Tuning a minibinder against a MarR-type protein

The target is an HTH MarR-type domain-containing protein from Bacillales, and the sequence used here may be just one domain of it. Its binding site spans strands, loops and parts of neighboring helices.

Target sequence: MNPNDTFRKEPLGRLISYIHRSQQKYLSRSLGEYGIGGGGQYSFLKAILQSPGTTQEQLTCNLKFDKATTARSVKQLEEAGYIERRTDPDDRRSYLLYPTPKALEFHPVLQRFLDDSNAKMTRDLTDEEERQLILLLQKIRLDF

Starting minibinder, 71 residues: SLRAKIEKFREDVEAGKLKPSQAFATFKQLEKEIEAEEAAAGDDDKERKAELVAFKKELDELLKLFVLMAQ

Predicted structure:
């Protein structure tokens, strides 16, 4: 029995969760050979690439992970050579997070894996169906 | 001088001349030079220490600019 036979009866939240978990498994396998672990670690690296000089507090707030997950992911990315900490010249008790040259060189590779996962997920959709799906998902309200 | 070296780095960043390894190596060399001058300045030279903090801030902004331009 394929999902299309029961499509109308599946709760939206279950479908989204299944899609998300499947994509995360693919990305974890693909990124592991580059020393990037699971648990959404690539999201922290991407955020630091987009906002060099951000802090762990800002990452926790913006990505909506808990503090412990943020600290662990930052530490692991630092150990893998993708980010480095720098003392904030305005507040020596704070650390600013920067990507390394390794991360800058890796950025196109990371983006290709992200793009590949999206292409795989939508391979049975037309371009118009994919566009409409994205627009519909953007209408979903998460202000519970 | 540190000011002249920082201005040269700014020019190179803005010109798009540097590979990531080159930019980070230059940044770290300048950081070491600033730290050495902080150590040499002593605790009572507040004016020089304030100047060196300003150099650190400028250097951090240049690295941010480089990272964003390199993507």
């Amino acid at each position: 029995m394929n999902p299309n036979d029961t499509f109308r009866k599946e709760p939206l939240g279950r479908l989204i969760s299944y899609i998300h978990r499947s994509q995360q498994k693919y990305l974890s396998r693909s990124l592991g050979e580059y020393g990037i672990g699971g648990g959404g670690q690539y999201s922290f690296l991407k955020a630091i690439l987009q906002s060099p000089g951000t802090t762990q507090e800002q990452l926790t707030c913006n990505l909506k992970f808990d503090k412990a997950t943020t600290a662990r992911s930052v530490k692991q990315l630092e150990e893998a050579g993708y980010i480095e900490r720098r003392t904030d010249p305005d507040d020596r008790r704070s650390y600013l997070l920067y990507p390394t040259p390794k991360a800058l060189e890796f950025h196109p590779v990371l983006q290709r894996f992200l793009d590949d996962s999206n292409a795989k997920m939508t391979r049975d959709l037309t371009d118009e169906e994919e566009r409409q799906l994205i627009l519909l998902l953007q209408k979903i309200r998460l202000d519970f | 001088s540190l000011r002249a070296k920082i201005e040269k780095f700014r020019e190179d960043v803005e010109a798009g001349k540097l590979k990531p390894s080159q930019a980070f190596a230059t940044f770290k060399q300048l950081e070491k030079e600033i730290e050495a001058e902080e150590a040499a300045a002593g605790d009572d030279d507040k004016e020089r220490k304030a100047e060196l903090v300003a150099f650190k801030k400028e250097l951090d902004e240049l690295l941010k600019l480089f990272v964003l331009m390199a993507q």

The site offers hydrophobic surface at Leu49, Pro52, Tyr98, Pro99, Pro101 and Leu104, and charge at Glu84, Arg86, Asp90 and Arg92. The binder meets it with helices 2 and 3. All structures and outcomes here are computed rather than measured, and real binding may differ. Each round mutates the parent, meaning the best design so far.

Round 1 tries p.Lys56Arg + p.Ala70Pro, and the predicted binding verdict is unfavorable. The binder's Arg56 reaches target Pro89, but position 70 loses target Leu104, and binder Gln71 loses its hydrogen bond to the backbone of target Leu49. Proline may distort the end of helix 3, though the pair leaves the cause uncertain. The start remains the parent.

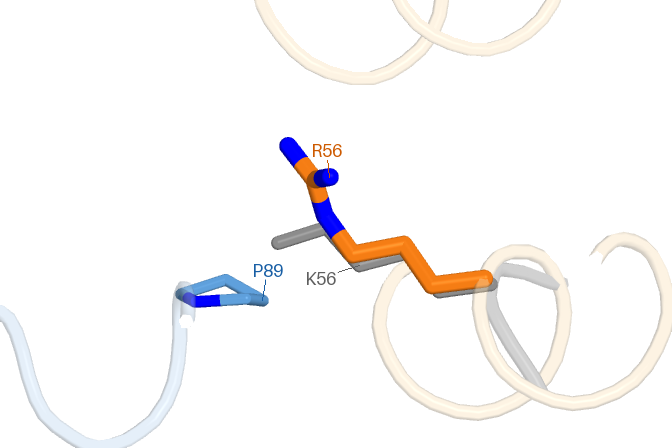
Position 56 in p.Lys56Arg, with the old binder laid onto the new pose: old side chain gray, new one orange, target Pro89 blue. Each close-up shows one of several predicted models, with close polar atoms joined by dashes; a bond that most other predictions lack is treated as absent in the text.

In round 2, the p.Val67Trp form is predicted to grip the target far less tightly, and is dropped. The parent's Val67 nestles among target Pro52, Pro99 and Leu104. The variant cannot be placed reliably on the target, which suggests that tryptophan is too bulky for this hydrophobic hollow.

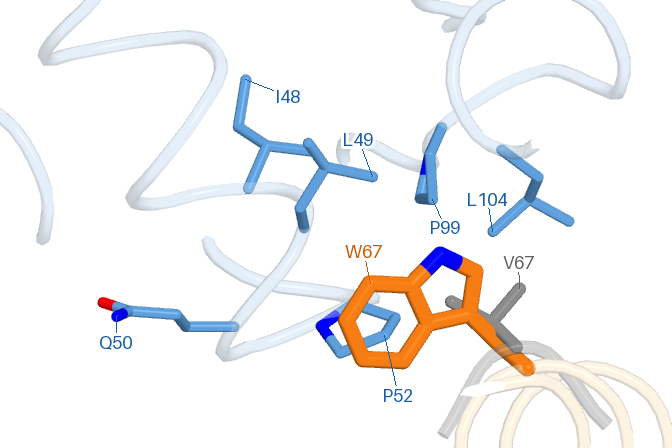
The p.Val67Trp mutation among target Leu49, Pro52, Pro99 and Leu104.

Round 3 tests p.Lys28Tyr + p.Val67Trp, by the model's reckoning a far weaker binder than the parent. Again no trustworthy arrangement emerges. Tyrosine cannot reproduce the salt bridge from binder Lys28 to target Glu84, but the tryptophan was already damaging alone, so the tyrosine's own cost is unknown.

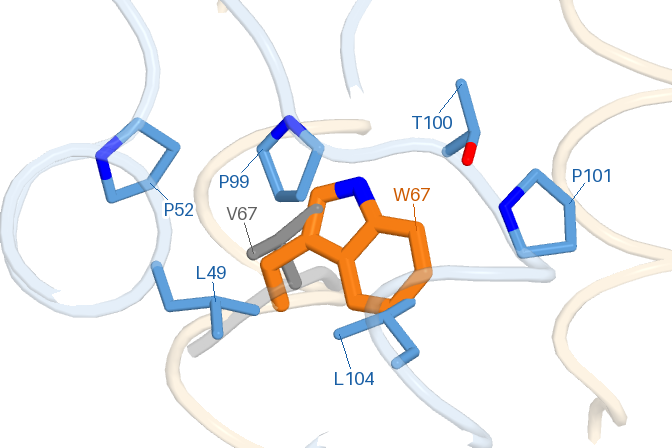
The p.Val67Trp mutation near target Pro52, Pro99 and Leu104, with the variant laid onto the earlier design's pose.

For round 4's p.Ser21Phe + p.Lys56Glu, the computed verdict is neutral. On helix 2, Ser21 only grazed target Pro101, whereas phenylalanine rests against it and target Glu105. On helix 3, Glu56 makes a new salt bridge with target Arg92. These added contacts bring no clear benefit, and the parent stays.

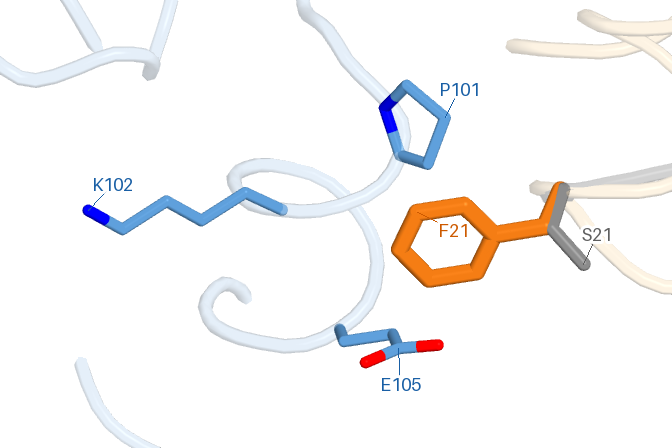
The p.Ser21Phe mutation beside target Pro101, Lys102 and Glu105.

In round 5, the p.Leu63Ile + p.Ala70Val form is expected to hold on about as tightly as the parent. Both helix 3 positions keep their target partners, Tyr98 and Leu104 respectively. These modest hydrophobic swaps seem tolerated together, but are not kept.

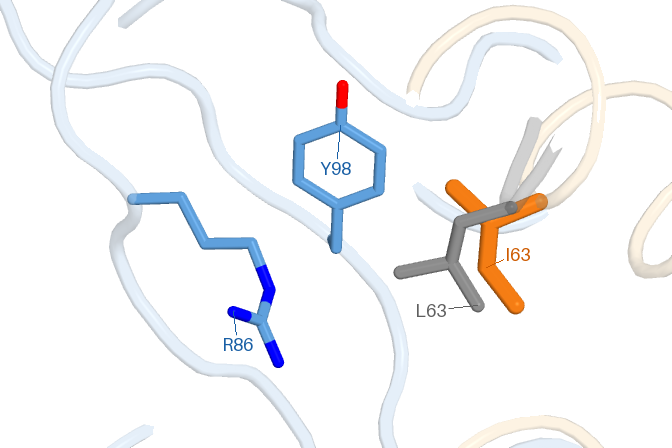
The p.Leu63Ile mutation with target Arg86 and Tyr98.

Round 6 brings p.Glu31Asp + p.Asp60Asn, which the model reckons a stronger binder. Both original residues formed salt bridges with target Arg86. The shorter Asp31 keeps its bridge, while neutral Asn60 hydrogen-bonds to the arginine and, through its own backbone, to target Tyr98. Binder Gln71 also gains a hydrogen bond to target His107. An acid paired with an amide may suit Arg86 better than neighboring acids that repel each other. This variant becomes the parent.

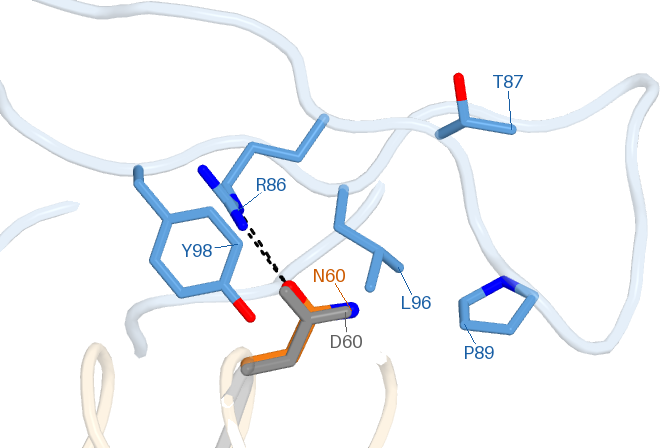
The p.Asp60Asn mutation amid target Arg86, Thr87, Pro89, Leu96 and Tyr98.

Looking at p.Pro20Ala in round 7, the predicted verdict is neutral. The binder's Pro20, on helix 2, lies against target Pro101 and Leu104, while alanine reaches only Pro101. That touch on Leu104 appears dispensable, though the parent keeps its proline.

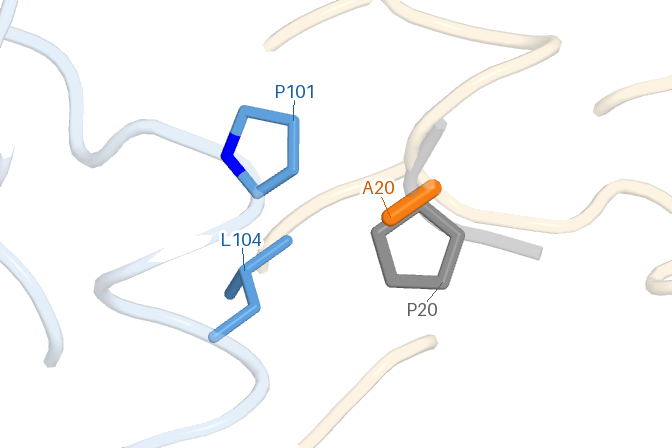
The p.Pro20Ala mutation next to target Pro101 and Leu104.

In round 8, the p.Lys28His + p.Val67Met form is modelled as gripping far less tightly. The binder's His28 offers target Glu84 a hydrogen bond in place of a salt bridge. Its Met67 keeps valine's partners and adds target Tyr98, but nearby Gln71 loses its packing against target Leu49 and its hydrogen bond to His107. Lost charge pairing, crowding by methionine, or both could be responsible.

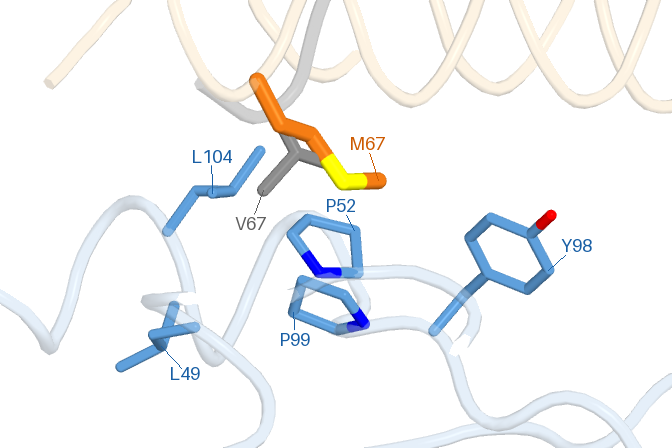
The p.Val67Met mutation among target Leu49, Pro52, Tyr98, Pro99 and Leu104.

Round 9 tries p.Leu68Met + p.Gln71His, computed to be a far weaker binder than the parent. Methionine touches target Pro52 as leucine did. At the binder's tip, His71 still bonds to the backbone of target Leu49, but no longer packs against that residue or hydrogen-bonds to target His107. The rigid ring may fit less well than glutamine, though methionine could share the blame.

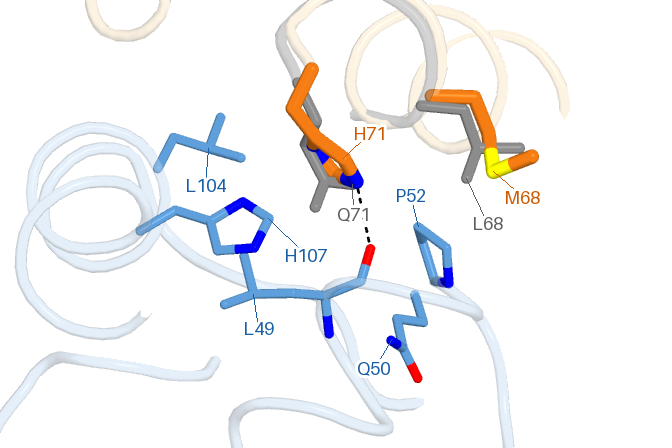
The p.Leu68Met + p.Gln71His mutations with target Leu49, Pro52 and His107.

For p.Asp31Gln + p.Leu59Trp in round 10, the predicted verdict is unfavorable. Binder position 31 trades its salt bridge with target Arg86 for a hydrogen bond, and binder Asn60 loses its own bond to that arginine. The tryptophan, replacing a leucine with no lasting target contact, merely brushes Arg86. Removing the negative charge is a plausible cause.

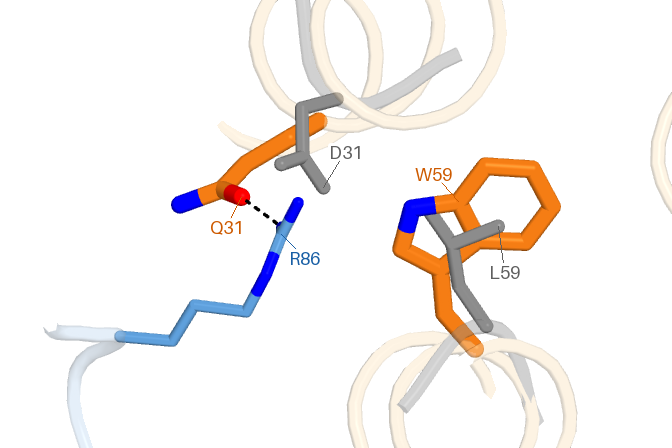
The p.Asp31Gln + p.Leu59Trp mutations around target Arg86.

In round 11, the p.Lys17Arg + p.Asn60Pro form is expected to have a far looser grip. Binder position 17, in a loop, makes no stable target contact either way. Proline gives up the hydrogen bonds to target Arg86 and Tyr98, and binder Lys57 loses its salt bridge with target Asp90. Lacking a backbone NH, proline probably disrupts helix 3 too.

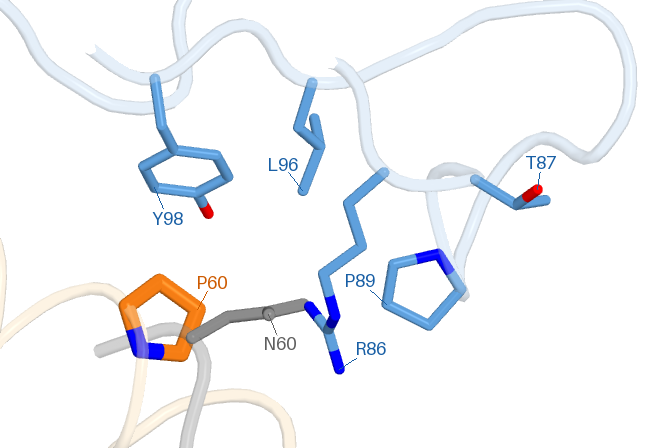
The p.Asn60Pro mutation facing target Arg86, Thr87, Pro89, Leu96 and Tyr98.

Round 12 tests p.Ser21Asn + p.Leu65Glu, by the model's reckoning a stronger binder. The binder's Asn21 settles against target Pro101, which serine only skimmed, and its Phe24 gains contact with target Glu84. Binder position 65 has no persistent target partner before or after, so glutamate may simply suit an exposed helix face. Neither mutation can be credited alone, and both join the parent.

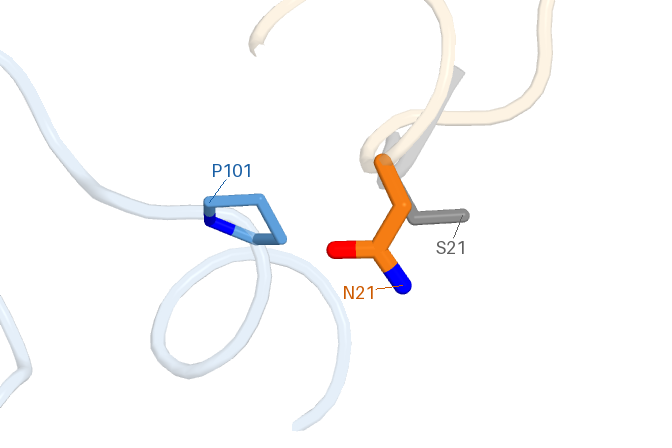
The p.Ser21Asn mutation beside target Pro101.

Looking at p.Phe66Leu in round 13, the computed verdict is strongly unfavorable. The parent's Phe66, on helix 3, only grazes target Leu104, and leucine loses even that. So small a change in contact does not explain the drop; perhaps the ring supports the binder's own fold.

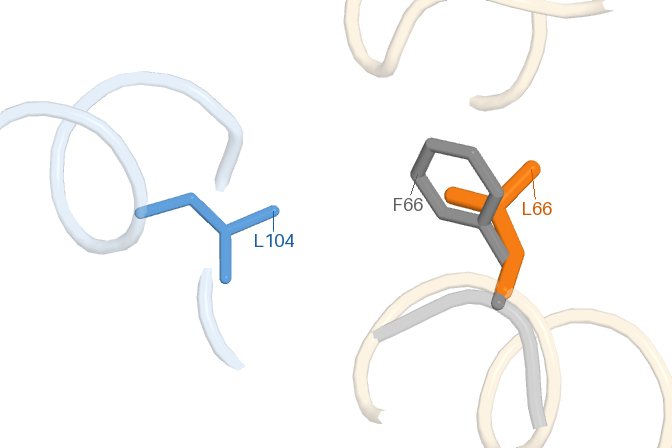
The p.Phe66Leu mutation near target Leu104.

In round 14, the p.Phe24Ile + p.Phe66Tyr form is predicted to grip far less tightly. The binder's Phe24 spreads across target Glu84, Pro99, Thr100 and Pro101, whereas isoleucine reaches only Pro101. The backbone bond from binder Asn60 to target Tyr98 also goes. Losing the broad ring probably hurts, but the tyrosine, still just brushing target Leu104, may contribute.

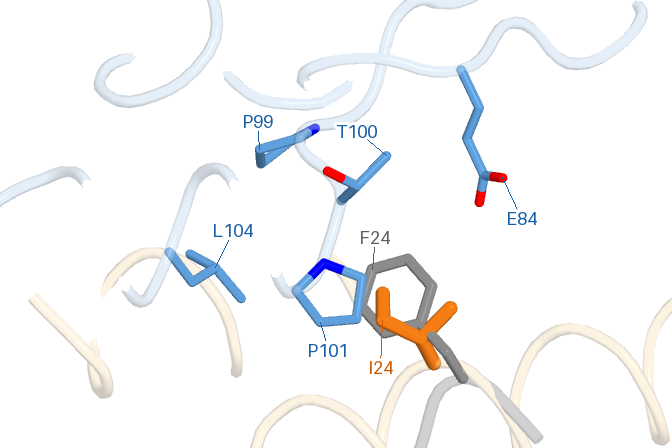
The p.Phe24Ile mutation with target Glu84, Pro99, Thr100 and Pro101.

Round 15 combines p.Pro20Ala + p.Gln71Arg, modelled as a weaker binder than the parent. Alanine again loses target Leu104. Arginine, like histidine earlier, keeps the bond to the backbone of target Leu49 but loses the packing there and the hydrogen bond to target His107. Since the alanine was neutral in an earlier parent, arginine is the likelier cause.

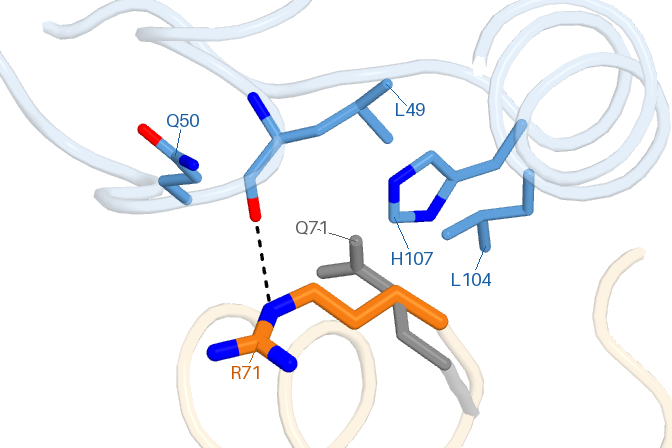
The p.Gln71Arg mutation among target Leu49, Gln50, Leu104 and His107.

For round 16's p.Leu63Phe, the predicted verdict is neutral. Leucine touched target Arg86 and Tyr98, and phenylalanine keeps only Tyr98. Binder Phe27 and Asn60 now also lean on that tyrosine, but Asn60 loses its hydrogen bonds to both target residues. The gains and losses may cancel, and leucine stays.

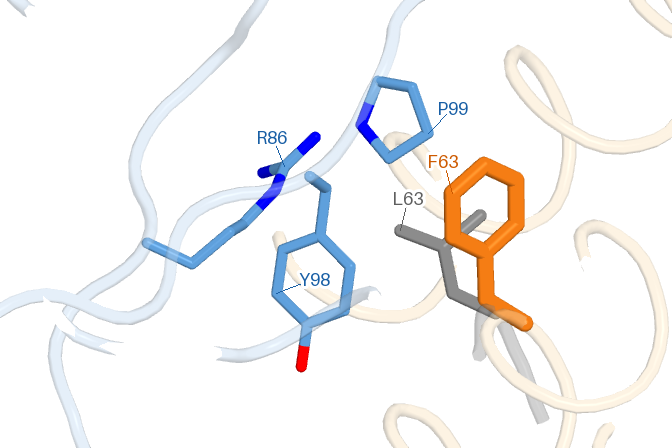
The p.Leu63Phe mutation alongside target Arg86, Tyr98 and Pro99.

In round 17, the p.Asp31Gln + p.Leu63Glu form is expected to grip less tightly. The salt bridge with target Arg86 moves from binder position 31 to 63, leaving Gln31 simply resting against the arginine. The relocated charge seems a poor substitute, perhaps because it also lies against target Tyr98, where a hydrophobic residue sat.

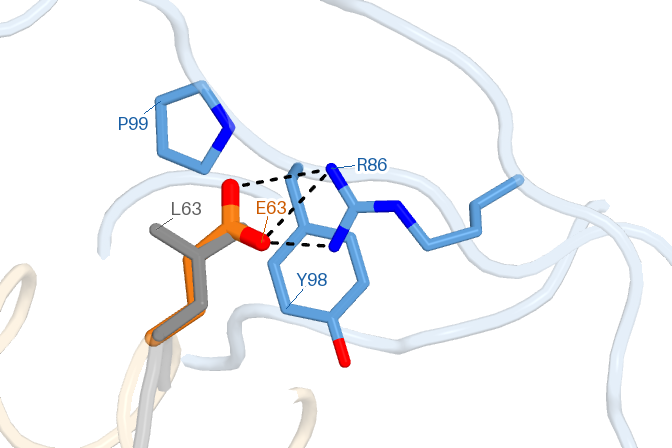
The p.Leu63Glu mutation alongside target Arg86, Tyr98 and Pro99.

Round 18 tries p.Asn60Ser + p.Ala70Thr, which the model reckons a far weaker binder. Serine keeps a hydrogen bond to target Arg86, but loses asparagine's contact with target Leu96 and the backbone bond to Tyr98. Threonine, like alanine in this parent, hardly meets target Leu104. Serine may be too short, and branched threonine may also strain the helix.

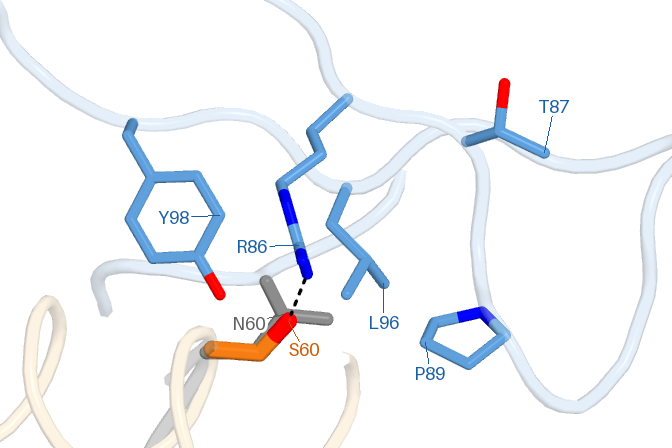
The p.Asn60Ser mutation facing target Arg86, Leu96 and Tyr98.

Looking at p.Phe27Val in round 19, the predicted verdict is favorable. Both the old and new side chains, on helix 2, only skim target Arg86, but binder Asn60 gains a hydrogen bond to the backbone of target Thr87. The benefit may be indirect, with the smaller valine letting the binder settle against that strand. The mutation is kept.

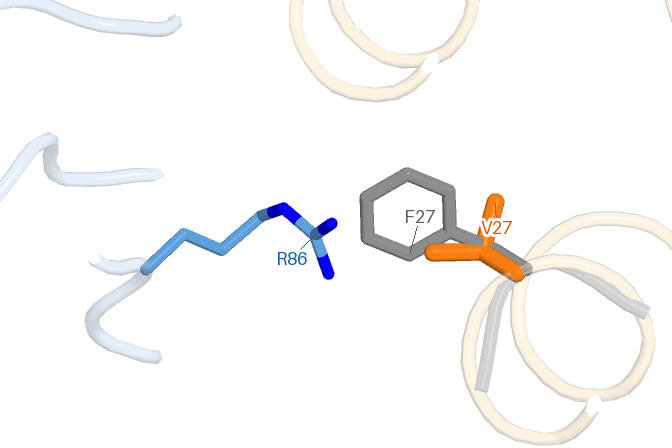
The p.Phe27Val mutation near target Arg86.

The best design overall carries p.Ser21Asn + p.Phe27Val + p.Glu31Asp + p.Asp60Asn + p.Leu65Glu. It is predicted to bind far better than the start, with a confidently modelled interface.

Final sequence: SLRAKIEKFREDVEAGKLKPNQAFATVKQLDKEIEAEEAAAGDDDKERKAELVAFKKELNELLKEFVLMAQ

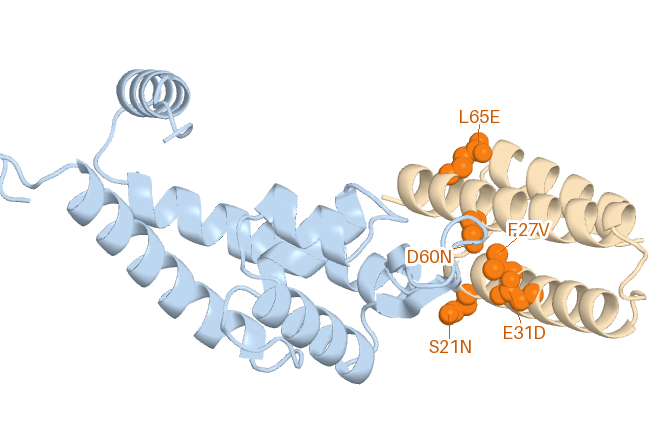
The whole final complex, with the target pale blue, the binder pale orange and side chains that differ from the start as orange spheres.

The predictions favor a binder that meets target Arg86 with an acid at position 31 and a neutral amide at 60. Aspartate with asparagine is the best pairing tried, and the asparagine also engages target Thr87, Leu96 and Tyr98. Binder Lys28 and Lys57 supply positive partners for target Glu84 and Asp90, while glutamine at 71 fits target Leu49 and His107.

Across the hydrophobic surface, the favored binder has a broad phenylalanine at 24, a compact valine at 67 and a nonpolar residue at 63, where several shapes seem acceptable. Valine at 27 and phenylalanine at 66 are preferred despite little target contact, and Asn21 with Glu65 is favored as a pair. The clearest things to avoid are tryptophan at 67 and leucine at 66. On the less certain evidence of paired mutations, the predictions also discourage proline in helix 3, methionine at 67, losing the charge at 28 or 31, and histidine or arginine at 71.